Editing a minibinder against an Aspergillus thioesterase domain-containing protein

The starting design was a 90-residue minibinder, modelled with its first and fourth helices lying against a thioesterase domain-containing protein from Aspergillus. Every verdict on binding here, like every structure, came from computation rather than measurement.

Target sequence: MCHRRSNGGSAPCPAYVLAARLLQDKSYAPYGSFQRHNDADGDRFGYFGGTLATAETIPTRLILRRRTLQPPLATSPPWPDSKTKPSLAQLSGLLADIIVIFELSSPGVSGHPSTAHGGVLASCFDETMHKAVAAHLLETRQVGKPYTAQLDIRYHRPVQVPGFLIIRAKVVARIGRKFWLRAVASQQLDHGEESLTTDAVALFLQLGDSTSGRL

Starting design: GFSEDVIILIKLIIKVLKKMKKEAKKNGDPDQEELAQKLIEKLEKALKNSNESVEEIIKDLKKVIKKVKNSEENIQALRFLVRLLGFNLQ

Folding the sequences together gives this model.
Amino acid sequence: MCHRRSNGGSAPCPAYVLAARLLQDKSYAPYGSFQRHNDADGDRFGYFGGTLATAETIPTRLILRRRTLQPPLATSPPWPDSKTKPSLAQLSGLLADIIVIFELSSPGVSGHPSTAHGGVLASCFDETMHKAVAAHLLETRQVGKPYTAQLDIRYHRPVQVPGFLIIRAKVVARIGRKFWLRAVASQQLDHGEESLTTDAVALFLQLGDSTSGRL
Amino acid sequence: GFSEDVIILIKLIIKVLKKMKKEAKKNGDPDQEELAQKLIEKLEKALKNSNESVEEIIKDLKKVIKKVKNSEENIQALRFLVRLLGFNLQ
């Protein structure tokens, strides 16, 4: 999958080691996307269920949810300074609500050669963060739907395609209908090591708690 | 036999198949329950004897994925693990 040389000399992609480790982690379980935006009321294929679910784009993914969600903070978090680069400590300290591993194909999701398109990365962040908010809404038995109000993405390193992208997302704070999201993306290096490629913060709004379709 | 990574992946696949068997039983679908059980037994035997190639295991798993009726999370997990198993071809 991750190719650093020609096919004749390719080494196996180490991303499967991290995926196997995560599937053995008792804090997480596979999680279905049964609250997708248009799976019940719209186009049956949808964006991540159809357009981005092809052999040319994102042929497979694994969605994991933390079995016990941490309650969000009741105060808005300070956002990272645009000049402050995130670290591996931030990655290891994020008790993510949702982890998604995306298989990214080439060339269907590439921007520059062998590099994932930045817009595809934004789509993957938005989808992963949406699942985190939805998980918290389900946990508290609320009916409102989460909508992205702001998504700030910082691209630190190219994401290689073909390859696997790991996104970890957490609802870090909630005030009423406002949900603050933190997420980090990585690609696996040798045996369990990760290279942080991208990070994001977002604000999601719960709409339609009792009045669908209004802001 | 099988490499350590292949053994780990096969064990994870068995774990997912057991969840799928439980779901099929809960749904009252004996054909789906038997489909899962037969594959579980085949994989457990393969782990003990290691006479079956990884390619044959993947071929059988892909056939089952096409026939299975189960929860989205179980099908996605199974499909993902089979994809990973394919990258660890012998």

On the binder's helix 1, Asp5 hydrogen-bonded to target Tyr16, and Leu12 rested further along the same target helix. On helix 4, Phe80 lay among target Thr60, Arg61, Leu62, Ile101 and Phe164, while Arg83 formed a salt bridge with target Glu103. Each step edited the best design so far, called the parent.

Step 1 was Ala77Ser, in helix 4, where the alanine's methyl group sat against target Pro30. The modelled interaction got much weaker, and the edit was dropped. The serine only grazed target Leu62, and the binder shifted, losing contacts along both helices. A hydroxyl is costly to bury without a partner, so this spot probably prefers a nonpolar group.

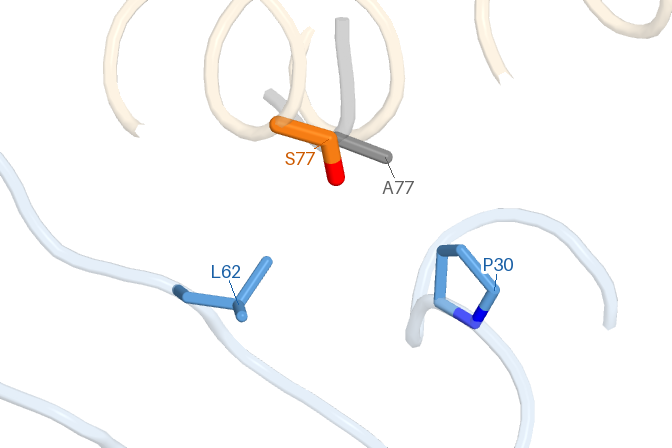
Ala77Ser is shown near target Pro30 and Leu62, with the old side chain gray, the new one orange and target residues blue. Dashes in these pictures mark polar contacts in a single prediction; only those that persist from model to model count as bonds in the text.

Step 2, Leu12Met, changed the helix 1 residue that touched target Ala20, Leu23 and Gln24. It came out far behind in the prediction and was discarded. The binder could no longer be placed reliably, leaving no contacts to interpret. Methionine's longer, more flexible chain may fit poorly between the two helices.

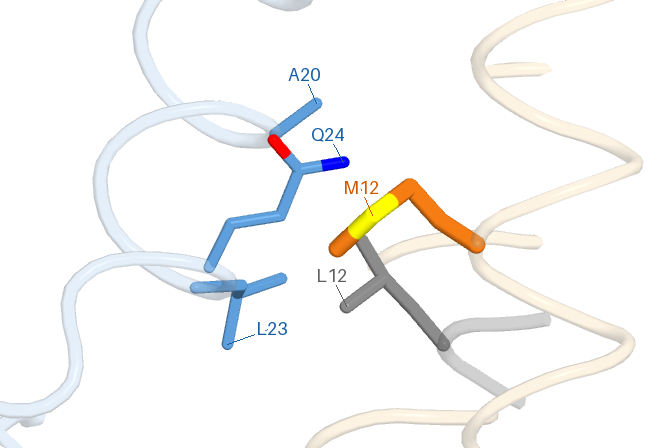
Leu12Met is shown with target Ala20, Leu23 and Gln24.

In step 3, Glu73Gly removed a helix 4 side chain that lay against target Pro30 and Tyr31. The variant outperformed the parent in silico by a wide margin and replaced it. Glycine only brushed target Pro30, Tyr31 and Gly32, but binder Gln76 now reached target Ile63, and binder Phe87 reached target Pro12. Removing a charged group from a close approach plausibly let the helix settle better.

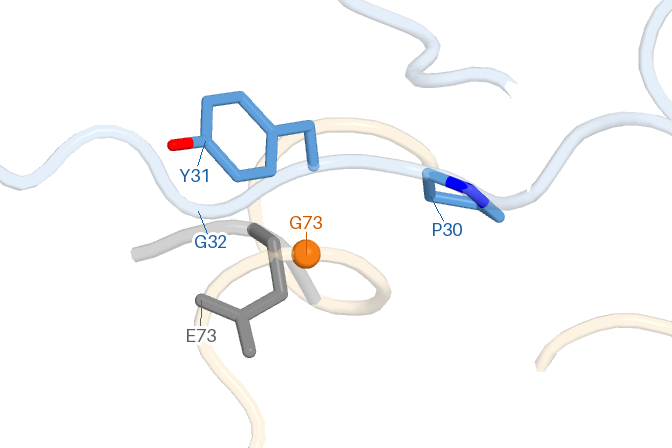
Glu73Gly appears beside target Pro30, Tyr31 and Gly32.

Step 4, Lys19Asp, reversed the charge of a helix 1 residue lying near target Arg67. It was predicted to improve binding and was carried forward. The aspartate found no lasting partner, although binder Lys15 gained a hydrogen bond to the backbone of target Leu23. The likely benefit was relief of repulsion between positive charges, which requires no new contact at the edited position.

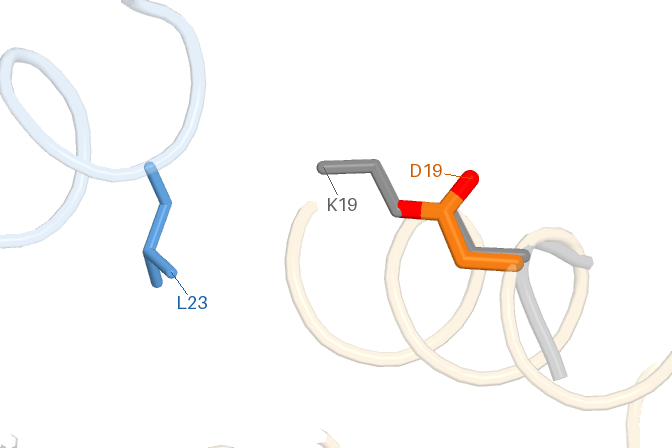
Lys19Asp is shown with target Leu23.

Step 5 tried Ile8Glu in helix 1, where the isoleucine leaned on target Tyr16. The prediction was essentially unchanged, so the parent stayed. The glutamate made no persistent contact, suggesting that this bit of hydrophobic packing contributed little in that design.

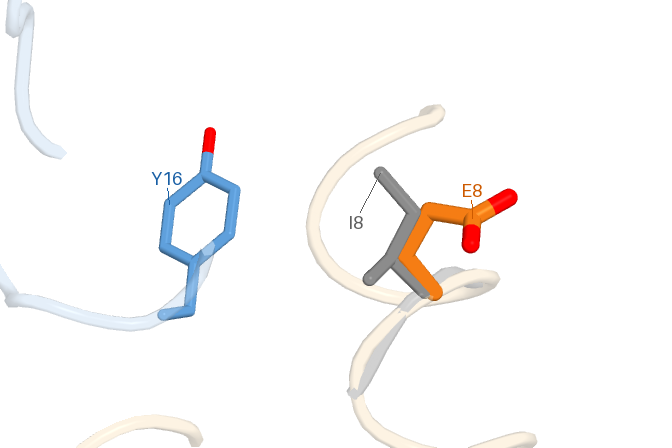
Ile8Glu appears with target Tyr16.

Step 6 was Arg83His. The helix 4 arginine had touched target Pro59 and Thr60 and paired its charge with Glu103. The variant came out level with the parent and was not kept. Histidine still touched Thr60 and hydrogen-bonded to Glu103, while other contacts came and went across the interface. A salt bridge from this position seemed dispensable.

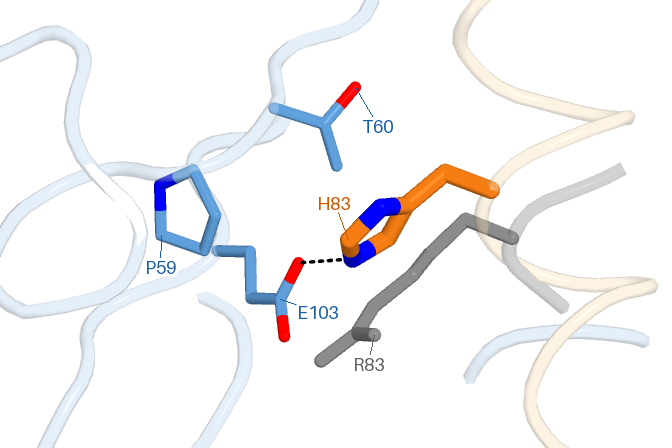
Arg83His is shown with target Pro59, Thr60 and Glu103.

In step 7, Gln76Trp replaced a helix 4 glutamine that rested on target Ile63 and hydrogen-bonded to its backbone. The edit was predicted to impair binding severely and was rejected. Tryptophan lay against target Arg61 and Ile63 without that bond, the binder moved, and its Phe87 left target Phe164. The large ring probably could not be accommodated without displacing the helix.

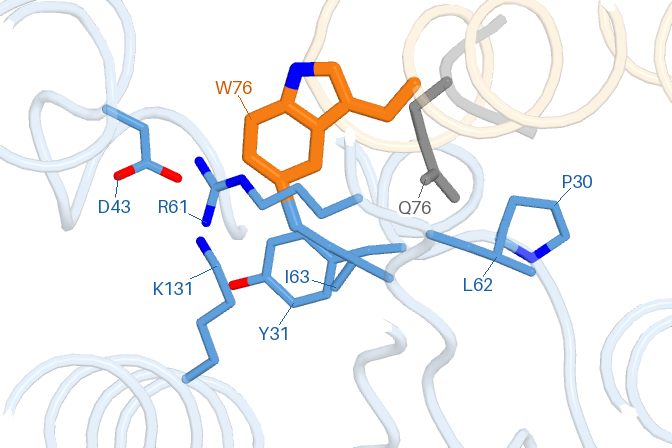
Gln76Trp is shown among target residues including Tyr31, Arg61 and Ile63.

Step 8 combined Leu9Val in helix 1 with Gln76Phe, Ala77Tyr and Phe87Gln in helix 4. The old residues touched target Tyr16, Ile63, Pro30 and Phe164, respectively. This set greatly underperformed in silico, and the parent stood. No dependable bound arrangement emerged. Neighbouring aromatic rings at 76 and 77 may have crowded the interface, but the blame cannot be assigned to any one edit.

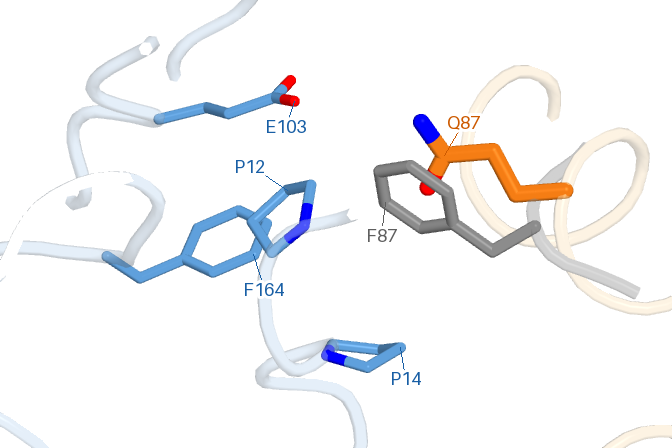
Phe87Gln, with the variant laid onto the parent's pose, is shown near target Pro12, Pro14, Glu103 and Phe164.

Step 9 brought together Lys69Asp in a loop and Gln76Asp, Gly86Lys and Phe87Lys in helix 4. Gln76 had bonded to target Ile63 and Phe87 had touched target Phe164, while the other two had no regular partner. The modelled interaction got weaker, and the set was dropped. Asp76 hydrogen-bonded to target Ser33 instead, Lys87 formed a salt bridge with target Glu103, and positions 69 and 86 stayed unengaged. The new polar contacts may not have repaid the lost packing, though the individual effects were not separated.

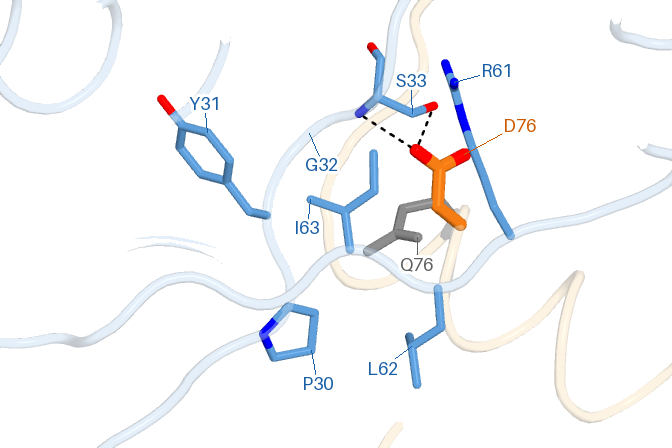
Gln76Asp appears among target residues including Tyr31, Ser33 and Ile63.

Step 10 combined Leu12Ala in helix 1 with Arg83His, Phe87Lys and Asn88Ile in helix 4. In the parent, Leu12 touched target Ala20 and Gln24, Arg83 met target Pro59, Thr60 and Glu103, Phe87 lay on target Phe164, and Asn88 had no stable contact. The variant came out ahead in the prediction, and all four edits passed into the new parent.

Ala12 kept the contact with Ala20. His83 hydrogen-bonded to Glu103 while Lys87 supplied the salt bridge, and Ile88 settled against target Tyr16. The start of helix 1 gained contacts with target Pro12 and Cys13, although binder Phe80 lost target Ile101 and Phe164. Arg83His alone had been neutral and Phe87Lys had appeared in a losing set, so the smaller residue at 12 or the added packing at 88 may have helped, but neither was tested alone.

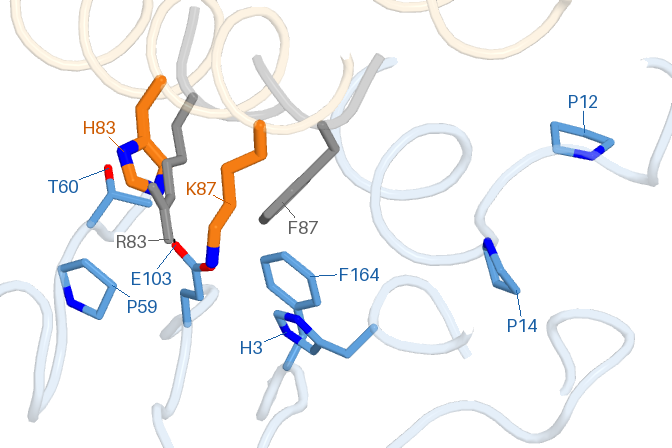
Arg83His and Phe87Lys are shown with target residues including Pro59, Thr60, Glu103 and Phe164.

Step 11, Ala77Glu, changed the helix 4 alanine that still sat on target Pro30. The variant fell far behind the parent in the prediction and was set aside. The binder had no well-defined placement on the target. As with serine, the likeliest reading is that a snug, nonpolar site resisted a larger, more polar group.

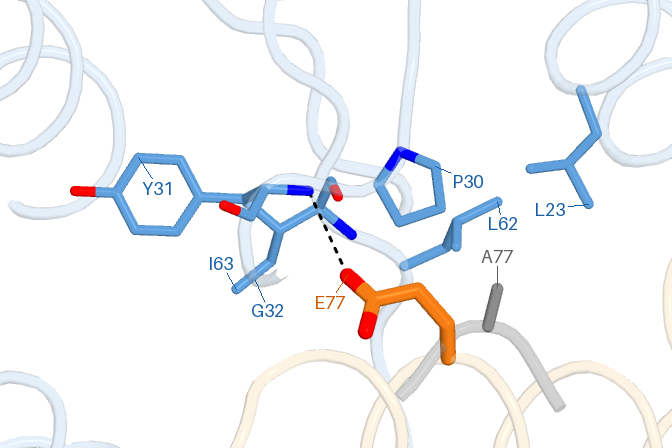
Ala77Glu is shown among target residues including Leu23, Pro30 and Leu62.

Step 12 made Glu4Leu near the start of helix 1, where the glutamate touched target Pro12. Predicted binding hardly moved, and the parent was retained. Leucine touched the same proline, so this peripheral contact appeared indifferent to whether the side chain was charged or hydrophobic.

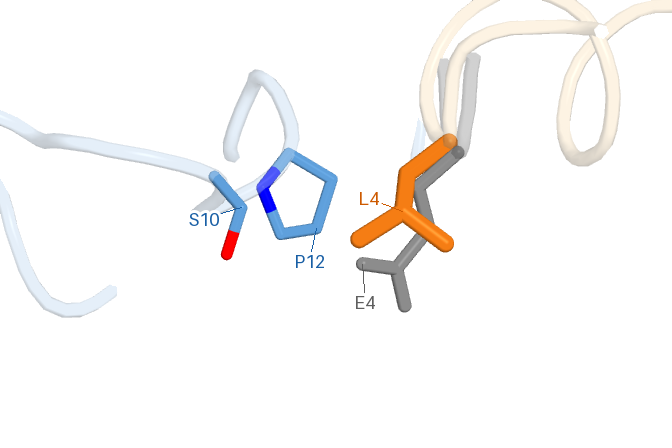
Glu4Leu appears beside target Ser10 and Pro12.

Step 13 joined Ile8Leu and Leu9Phe in helix 1 to Ala77His and Leu84Val in helix 4. Ile8 had touched target Pro12, Tyr16 and Val17, Leu9 target Tyr16, Ala77 target Pro30, and Leu84 target Tyr16 and Phe164. The modelled interaction became much weaker, and none of the edits was kept. His77 reached target Leu62 and Leu64 as well as Pro30, Leu8 met target Val17 and Ala20, and Phe9 and Val84 kept their partners. The binder shifted, however, and helix 1 lost contacts with target Pro12, Cys13 and Leu23. Extra bulk at 77 is a reasonable suspect given the earlier steps, though the other edits may have contributed.

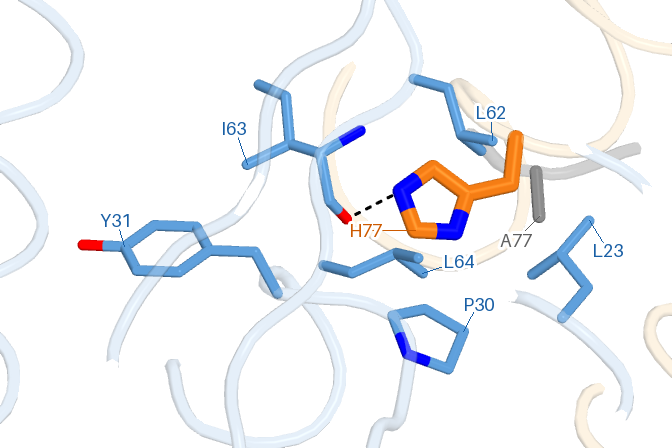
Ala77His is shown with target residues including Pro30, Leu62 and Leu64.

In step 14, Glu72Ile replaced a helix 4 glutamate that lay against target Phe34 and hydrogen-bonded to its backbone. The two designs performed about equally in silico, so the parent remained. Isoleucine rested on target Gly32, and binder Gln76 lost its hydrogen bonds to the backbone of target Tyr31 and Ile63. The contacts do not explain why these losses cost so little, a caution against treating every modelled hydrogen bond as essential.

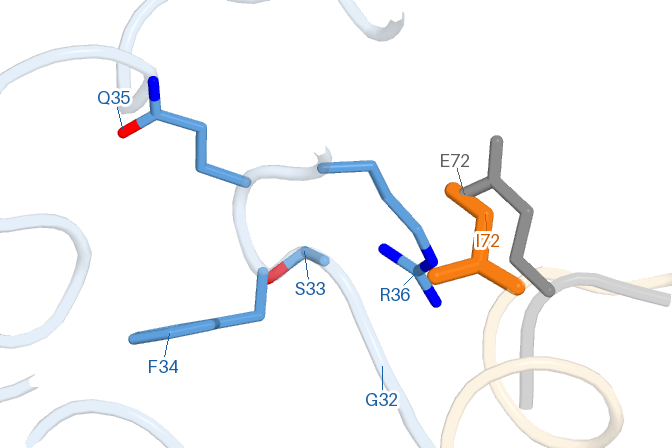
Glu72Ile appears beside the target stretch from Gly32 to Arg36.

Step 15 was Leu84Ile, at a helix 4 position touching target Tyr16 and Phe164. It was predicted to impair binding, and leucine stayed. Isoleucine kept both partners, but the start of helix 1 lost contacts with target Pro12 and Cys13, even as binder Asp5 and Phe80 regained some earlier ones. Isoleucine branches closer to the backbone than leucine, as valine does, and that shape may have altered how the helices sat.

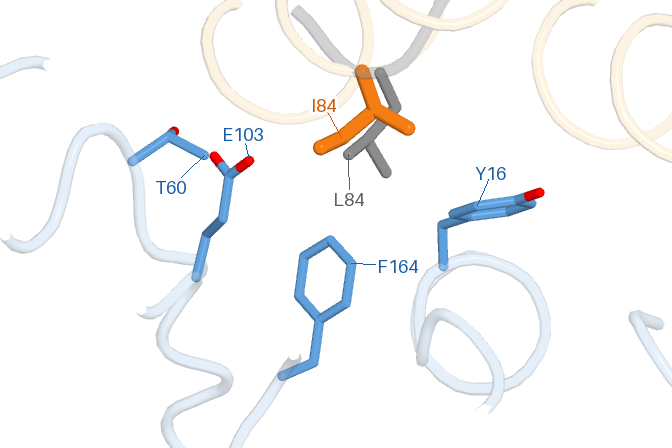
Leu84Ile is shown with target Tyr16, Thr60, Glu103 and Phe164.

Step 16 combined Asp5Val and Leu9Pro in helix 1 with Gln76Arg and His83Thr in helix 4. Asp5 had hydrogen-bonded to the backbone of target Cys13, Leu9 had touched target Tyr16, Gln76 had bonded to target Tyr31 and Ile63, and His83 to target Glu103. The variant underperformed heavily in silico and was discarded. The binder moved, with Val5 against target Ser10 and Pro12, Pro9 still on Tyr16, and Thr83 disengaged. Arg76 came near target Arg61, and binder Lys15 near target Arg67. Charge repulsion, lost hydrogen bonds and a proline within a helix could each have contributed.

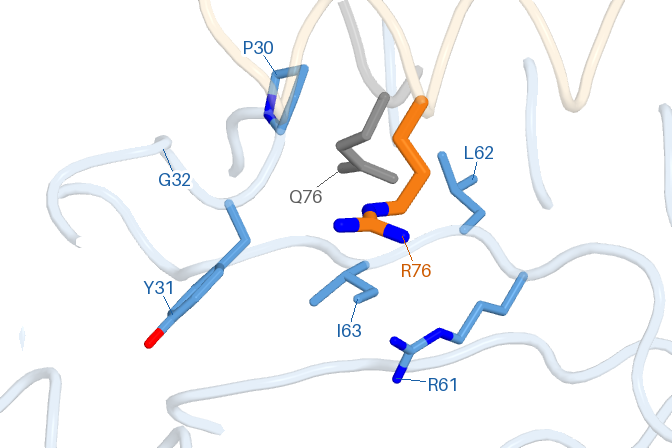
Gln76Arg is shown among target residues including Tyr31, Arg61 and Ile63.

The best design overall was the one from step 10, carrying Leu12Ala, Lys19Asp, Glu73Gly, Arg83His, Phe87Lys and Asn88Ile. It came out far ahead of the starting design in the prediction, with a confidently modelled interface.

Final design: GFSEDVIILIKAIIKVLKDMKKEAKKNGDPDQEELAQKLIEKLEKALKNSNESVEEIIKDLKKVIKKVKNSEGNIQALRFLVHLLGKILQ

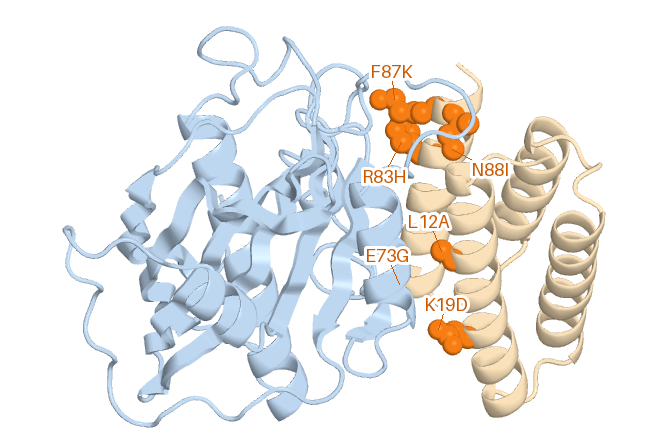
The whole final complex is shown with the target pale blue, the binder pale orange and the side chains that differ from the start as orange spheres.

For this target, the predictions favor two helices presenting a largely hydrophobic face. Binder Leu9, Leu84 and Ile88 gather around target Tyr16, with leucine preferred to isoleucine at 84. Binder Val16 and Leu81 cover target Leu23, and Phe80 lies across the target strand from Thr60 to Leu62, although these three binder residues were never edited. Near target Pro30, the predictions favor very small side chains: glycine at 73 and alanine at 77. Position 12 accepts leucine or, alongside other edits, alanine.

Around that core, the predictions favor glutamine at 76 beside target Ile63, hydrogen-bonding or positive partners for target Glu103 at 83 and 87, and aspartate over lysine at 19. Positions 4, 8 and 72 each tolerated a very different side chain. The changes to avoid are larger or polar residues at 77, a bulky ring at 76, methionine at 12, and probably positive charge close to target Arg67 or Arg61.